A binder for this site on lactoylglutathione lyase from Alphaproteobacteria has to satisfy two kinds of chemistry at once. Nonpolar side chains on helices and loops lie close beside charged ones, most of them acidic, and covering the first kind risks stripping water from the second.

The target sequence is: MTIGLKQLAHVCIFARDVEETRRFYEDALGMKTVFDFTREGRIFGFYLDAGNRTFVEVFENASAEYSGRNQINHMCLEVEDLAAAVEHLRGQGIEPTEPKKGVDETWQAWVDDPNGVKIEIFQYTDASAQFTGGTREADW

The starting antibody Fv is: VH: EVTLKESGPALVKPTQTLTLTCTFSGFGSSIFFVKAGWIRQPPGKALEWLANIKYFYNKAYNPSLKNRLTISKDTSKNQVVLTMTNMDPVDTATYYCARVGKKGLDVWGQGTMVTVSS VL: DIQMTQSPSSLSASVGDRVTITCLASEDIDNNLAWYQQKPGKAPKLLIYAADKLESGVPSRFSGSGSGTDYTLTISSLQPEDFATYYCQQRYDDLLTFGGGTKVEIK

The predicted pose of the binder on its target:
Amino acid sequence: MTIGLKQLAHVCIFARDVEETRRFYEDALGMKTVFDFTREGRIFGFYLDAGNRTFVEVFENASAEYSGRNQINHMCLEVEDLAAAVEHLRGQGIEPTEPKKGVDETWQAWVDDPNGVKIEIFQYTDASAQFTGGTREADW
Amino acid sequence: EVTLKESGPALVKPTQTLTLTCTFSGFGSSIFFVKAGWIRQPPGKALEWLANIKYFYNKAYNPSLKNRLTISKDTSKNQVVLTMTNMDPVDTATYYCARVGKKGLDVWGQGTMVTVSS
Amino acid sequence: DIQMTQSPSSLSASVGDRVTITCLASEDIDNNLAWYQQKPGKAPKLLIYAADKLESGVPSRFSGSGSGTDYTLTISSLQPEDFATYYCQQRYDDLLTFGGGTKVEIK
């Protein structure tokens, strides 16, 4: 007997500035706001559609800090064409890392959001270990 | 081609507050994603970094001047603004704005002279 | 705060000479170092980034080297247009500290 797990439904991040964070995710990453949270008429959070009934949840916290030592280290967003996504980001003045193929046979590049949250921009291949299984030796 | 231009030149009196505006031109989109900074150079002296900004909470200030400096960004006007309080004759310098790219300060304004005297 | 010590503060050299300028960081900056050239009355210009990589359009007589705390800018054969002041800058943290500069004069 199991708990009937379906999928990872959302991750939650803190935004030091809600509207600046919204602008990044909408304008840079093309995500859409689904709804806002308000308290006494003031927006303090929102949901972003991440596809397939999954979401990024955002709440205001002006003192929040992301470090490279957090136990939830990054989020990963799949794109259809990593090279095109990186070109688009560069055209907006964003400097993603160079696309690199990992030992798991995935294409990946990285950006940070306005809060310092690490975001992996990601493209599978037919050979990706997530689908083919097996063991991969790290090259980092 | 991206170009940067500082406001000024300026003549200010001791104790007054300096406000400098850096305007980005030739940039095809908003400077929202752009990191920018301010640097000064007294006549005949070395470059001194003052401040930089990317997003609202992503600001850094020269520690020796931190209590006198405020940096902000107005993305609607493609401008980066520096204020410096309590000006003194030793603050007389050329003030530059620059884009802080991945490689370094890759685009500079022409600089603006700020003179502080009675 | 990371301190950047640049030496010499000035030097004189002849056209064709090999010129070496050093920059010492107070702590390891992991090759996060840039070099700039500034001619009189002009804004600085980026020459070298990541300690040893040439910016586009920079002549190959310029090179950078070093690691950890010790970094060097070399001009292999000094040209008349290389009269300038040279600055290093650490980029390891957001404080972006400059060195004190090296003025290169032709004899």

HC and LC denote the antibody's heavy and light chains, and numbering runs sequentially along each chain, without an antibody numbering scheme. The structures are computed, and every effect on binding is a judgment from a model's rating of the interface, with nothing measured.

The first mutant has tryptophan in place of HC Phe33, a CDR-H1 residue whose ring rests against target Phe24, Ala28, Gln92 and Ile94. It scores below the starting design. No reliable pose emerges, so the new contacts are unknown, though the larger indole may fit this mostly nonpolar patch less well.

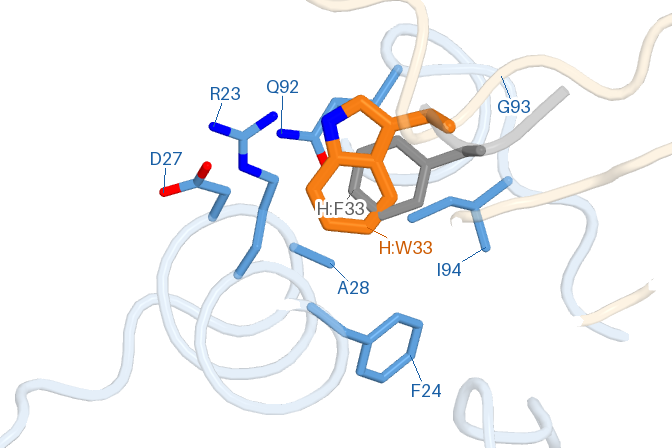
Tryptophan (orange) in place of HC Phe33 (gray), with target residues in blue, including Phe24, Ala28, Gln92 and Ile94. Each close-up shows one of several predicted models, with close polar atoms joined by dashes; the description keeps to bonds found in a majority of the models.

Next comes threonine in place of HC Phe33, a small, branched, polar side chain where the ring meets that same patch. This edit is predicted to diminish binding. The complex cannot be placed with confidence, but threonine is plausibly too short to cover what phenylalanine covers.

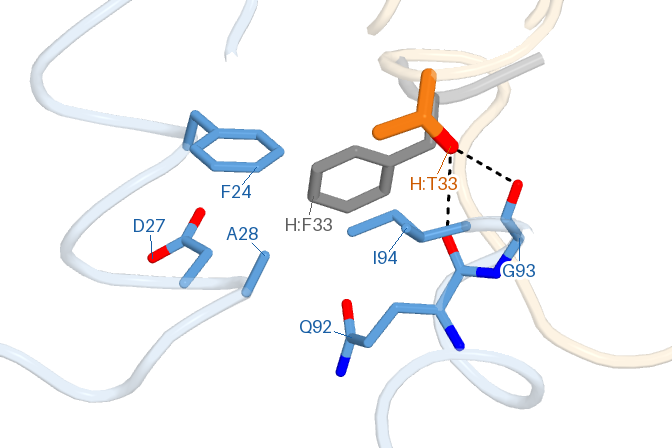
Threonine in place of HC Phe33, near target Phe24, Ala28, Gln92 and Ile94.

Another mutant combines serine in place of HC Phe33 with alanine in place of HC Tyr57, which leans from CDR-H2 onto target Arg16 and Asp17. The pair scores below the start. Its pose is uncertain, and with both aromatic side chains removed together, the cost cannot be divided between them.

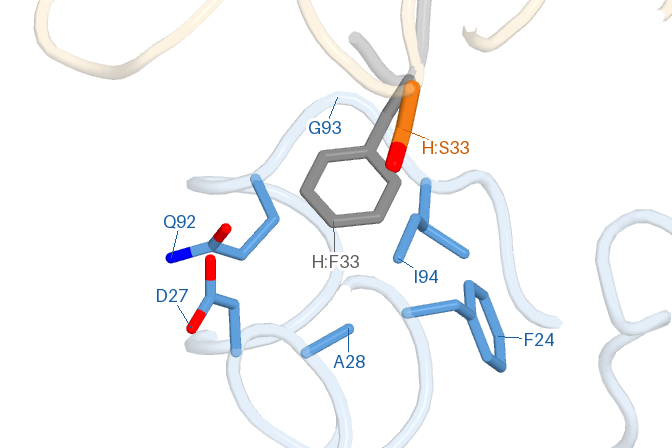
Serine in place of HC Phe33, with target Phe24, Ala28, Gln92 and Ile94.

Histidine in place of HC Phe32 then comes with arginine in place of HC Tyr55. The phenylalanine lies along target Glu20, Arg23 and Phe24, while the tyrosine touches target Glu20 and Pro114. Predicted binding diminishes, leaving the start as the working design. Lost packing is a reasonable guess, but there is no trustworthy geometry to check it against, and neither edit is tested alone.

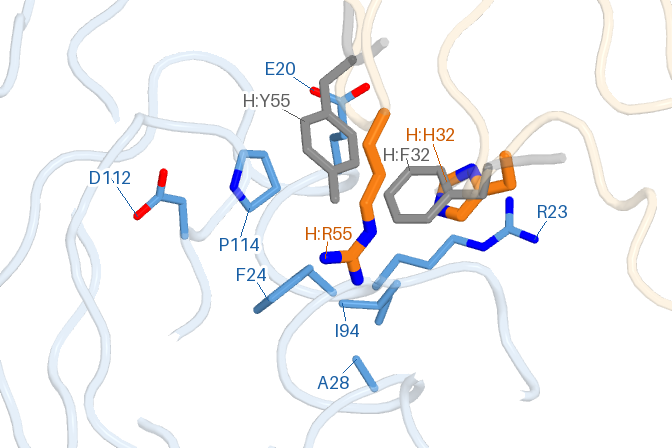
Arginine in place of HC Tyr55 and histidine in place of HC Phe32, laid onto the earlier design's pose beside target Glu20, Arg23, Phe24 and Pro114.

The following mutant carries alanine in place of HC Phe56, a CDR-H2 residue that engages target Glu20 through a hydrogen bond from its own backbone. It scores above the start and becomes the working design. Alanine keeps that bond, and the differences appear elsewhere: HC Phe27 meets target Gly93, HC Ser29 hydrogen bonds to the backbone of target Gly91, and HC Tyr55 reaches target Phe24, while HC Tyr57 leaves target Arg16. Removing a ring that does no packing on the target may let the loops settle differently.

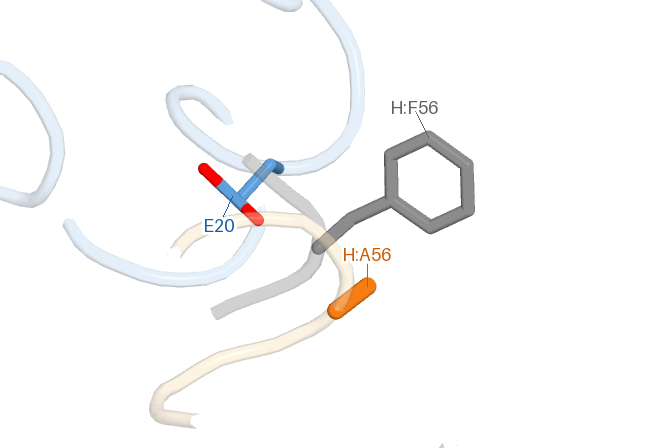
Alanine in place of HC Phe56 beside target Glu20, with the old binder laid onto the new pose.

In CDR-H3, the edit is arginine in place of HC Gly101, which only grazes target Glu95. This mutant scores far above the working design, and the edit is carried forward. The arginine lies against Glu95 and forms a salt bridge with it. The gain probably comes from supplying both contact surface and a complementary charge where glycine offers neither.

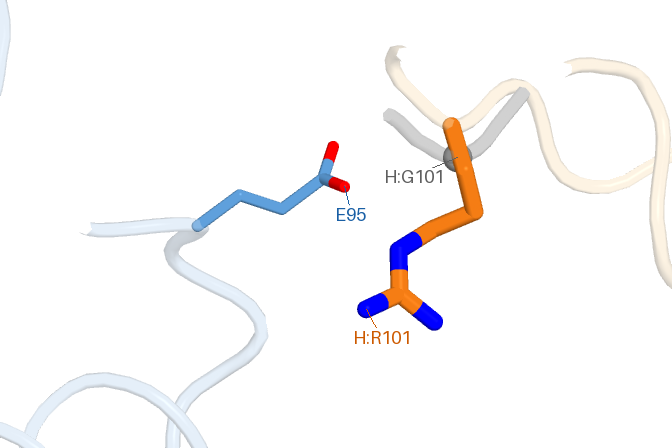
Arginine in place of HC Gly101, with target Glu95.

Now tyrosine in place of HC Phe32 is paired with arginine in place of HC Tyr57. At this stage the phenylalanine touches target Glu20 and Arg23, and HC Tyr57 rests on target Asp17 and Glu20, bonding to the latter through its backbone. The combination is predicted to boost binding, and both edits join the working design. HC Arg57 keeps the backbone bond and makes salt bridges to target Asp17 and Glu19. HC Tyr32 stays on target Arg23, which HC Phe33 now also reaches, although HC Ser30 loses its hydrogen bond to that arginine and HC Tyr55 leaves target Phe24. Charge pairing is an attractive explanation, but neither edit can take the credit alone.

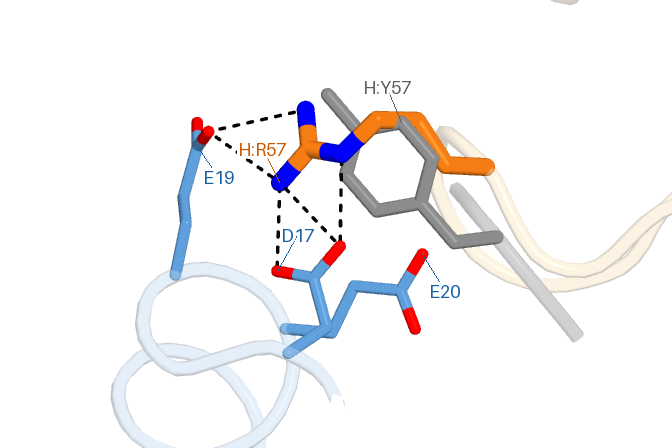
Arginine in place of HC Tyr57, with target Asp17, Glu19 and Glu20.

Leucine in place of HC Phe33 alters a residue that by now contacts target Arg23, Phe24, Asp27, Ala28, Gln92 and Ile94. The mutant scores far below the working design. It yields no dependable pose, but since leucine is also nonpolar, the result suggests that the patch needs the ring's flat shape and reach as well as its hydrophobicity.

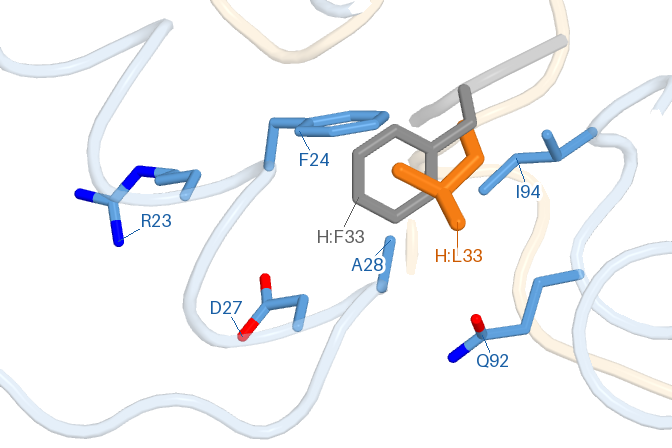
Leucine in place of HC Phe33, among target Arg23, Phe24, Asp27, Ala28, Gln92 and Ile94.

Elsewhere in CDR-H1, a mutant has leucine in place of HC Phe27, whose ring covers target Gln92 and Gly93. The prediction is diminished binding. Leucine merely brushes target Gly91, and a new hydrogen bond from HC Arg101 to the backbone of target Gly93 apparently fails to compensate. A flat ring probably suits the exposed backbone around a glycine better.

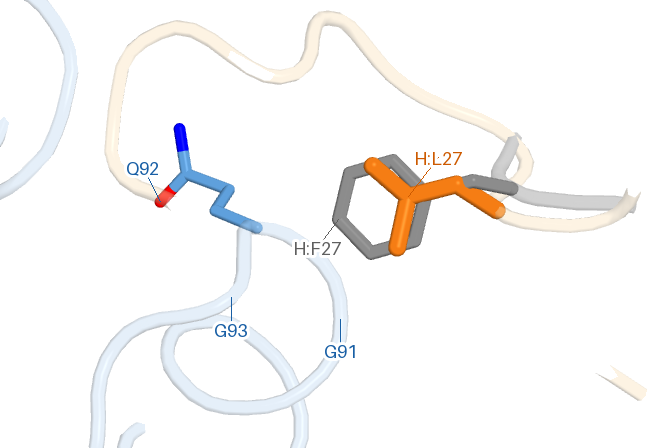
Leucine in place of HC Phe27, with target Gly91, Gln92 and Gly93.

Histidine in place of HC Phe33 puts a smaller, polar ring where phenylalanine spans the patch around target Phe24 and Ala28. It scores below the working design. Histidine still touches target Phe24, Gln92 and Ile94 and hydrogen bonds to Asp27, but no longer packs against Arg23 or Ala28. Meanwhile HC Tyr32 bonds to the backbone of target Glu20, and HC Arg57 trades its salt bridge with target Asp17 for packing and a hydrogen bond at target Arg16. The added polar contacts seem not to repay what is lost.

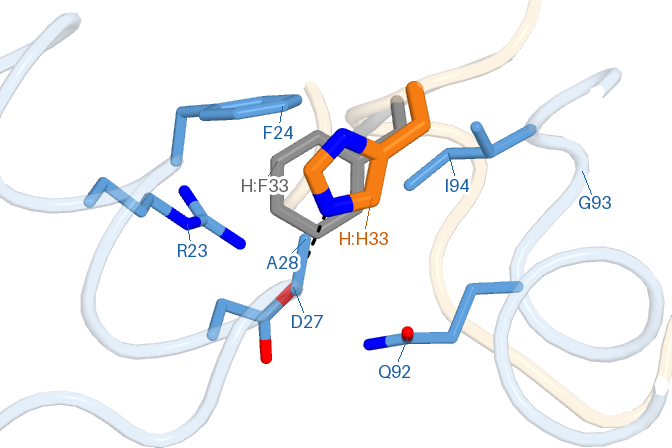
Histidine in place of HC Phe33, with target Phe24, Asp27, Ala28, Gln92 and Ile94.

The next mutant has tryptophan in place of HC Phe33, on the same patch, and lysine in place of HC Arg101, the salt-bridge partner of target Glu95. Together they are predicted to diminish binding greatly. Tryptophan retains the ring's contacts except target Asp27, and lysine touches Glu95 without forming the bridge. HC Tyr55 also slips off target Glu20, while HC Arg57 gains packing on target Asp17. Both edits may contribute, since tryptophan alone scores below the start, but lysine's share is not isolated.

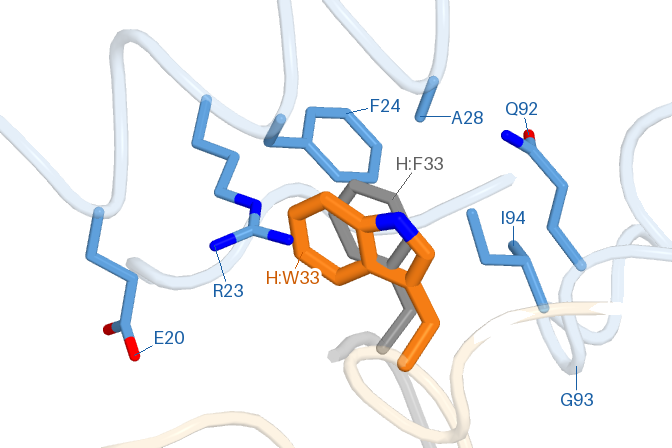
Tryptophan in place of HC Phe33, with target Arg23, Phe24, Ala28, Gln92 and Ile94.

Leucine in place of HC Phe27 returns alongside phenylalanine in place of HC Ser29. The original ring sits on target Gln92 and Gly93, and the serine bonds to the backbone of target Gly91. This mutant scores far below the working design. HC Phe29 covers target Gly91, Gln92 and Gly93, but the serine's bond is gone, HC Leu27 has no lasting contact, and HC Phe33 loses target Arg23. The drop exceeds that for the leucine alone, suggesting that relocating the ring adds a cost of its own.

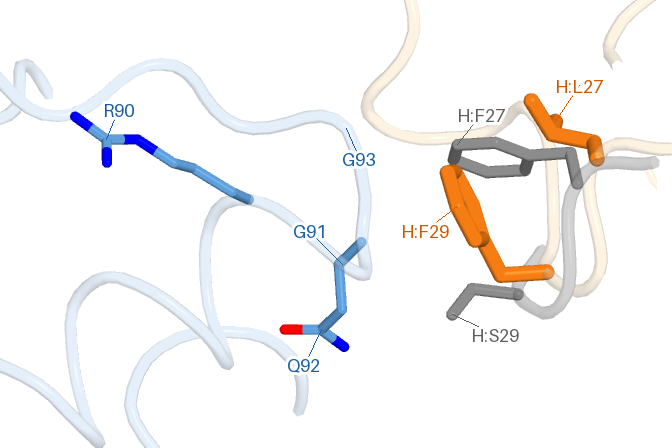
Phenylalanine in place of HC Ser29 and leucine in place of HC Phe27, with target Arg90, Gly91, Gln92 and Gly93.

In CDR-H2, phenylalanine in place of HC Asn58 changes a residue whose backbone hydrogen bonds to target Glu20. Binding is predicted to diminish. The new ring meets target Asp17 and Pro114, and HC Arg57 gains packing on Glu20, but the bond from HC position 58 disappears. Extra nonpolar contact may be a poor exchange for a hydrogen bond in such acidic surroundings.

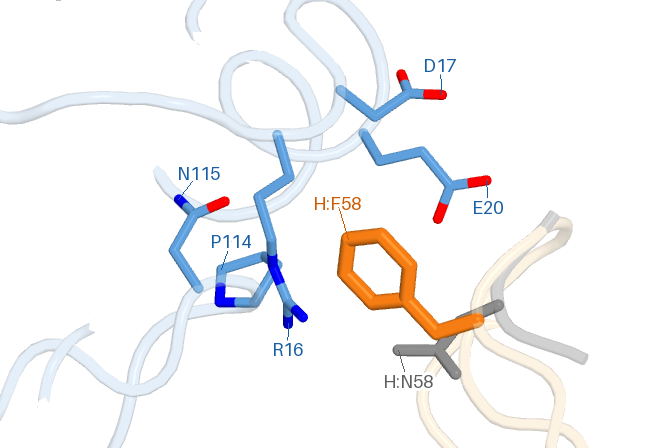
Phenylalanine in place of HC Asn58, near target Asp17, Glu20 and Pro114.

Another mutant puts histidine in place of both HC Ala56 and HC Lys102. The alanine now makes only glancing contact with target Glu20, while the lysine lies against target Glu95 and bonds to it through its backbone. The result scores far below the working design. HC His56 gains packing and a backbone bond to Glu20, HC His102 keeps the lysine's contacts, and HC Arg57 reaches target Arg16. These contacts do not explain the drop, though renewed bulk in CDR-H2 or less positive charge near Glu95 could matter.

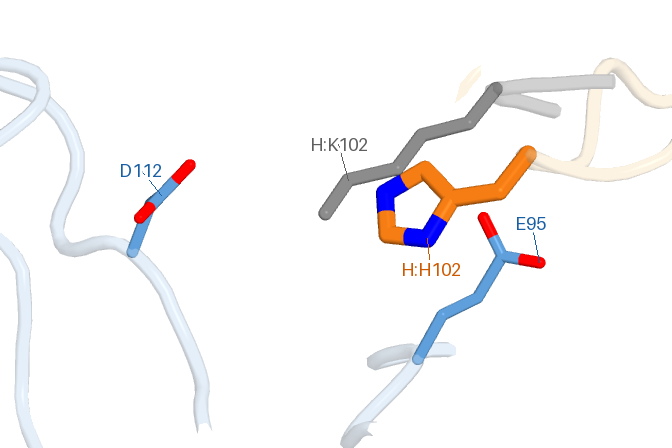
Histidine in place of HC Lys102, with target Glu95 and Asp112.

The best design overall carries HC Tyr32, Ala56, Arg57 and Arg101, with the LC unchanged. It scores far above the start and has a confidently predicted interface.

Its sequence is: VH: EVTLKESGPALVKPTQTLTLTCTFSGFGSSIYFVKAGWIRQPPGKALEWLANIKYARNKAYNPSLKNRLTISKDTSKNQVVLTMTNMDPVDTATYYCARVRKKGLDVWGQGTMVTVSS VL: DIQMTQSPSSLSASVGDRVTITCLASEDIDNNLAWYQQKPGKAPKLLIYAADKLESGVPSRFSGSGSGTDYTLTISSLQPEDFATYYCQQRYDDLLTFGGGTKVEIK

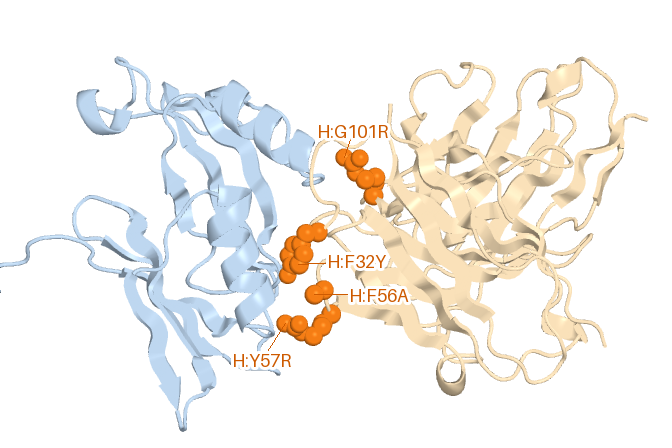
The whole final complex, with the target pale blue, the binder pale orange and the side chains that differ from the start as orange spheres.

The predictions favor a heavy-chain interface with aromatic packing flanked by positive charge. HC position 33 prefers phenylalanine against target Phe24, Ala28 and Ile94, ahead of every larger, smaller or more polar replacement tried. Along target Gly91 to Gly93, they favor a ring at HC 27 and a small hydrogen-bonding serine at HC 29. Arginine suits HC 101, opposite target Glu95, and, in company with HC Tyr32, it suits HC 57, opposite target Asp17 and Glu19. Around target Glu20, the preferred arrangement keeps HC 56 small and the backbone bonds from HC Arg57 and Asn58 intact. HC Tyr55 and Lys102 are reasonable to retain, although each is tested only in a paired edit. For predicted binding, the changes to avoid are removing the well-seated CDR-H1 rings and adding bulk at the expense of an existing hydrogen bond.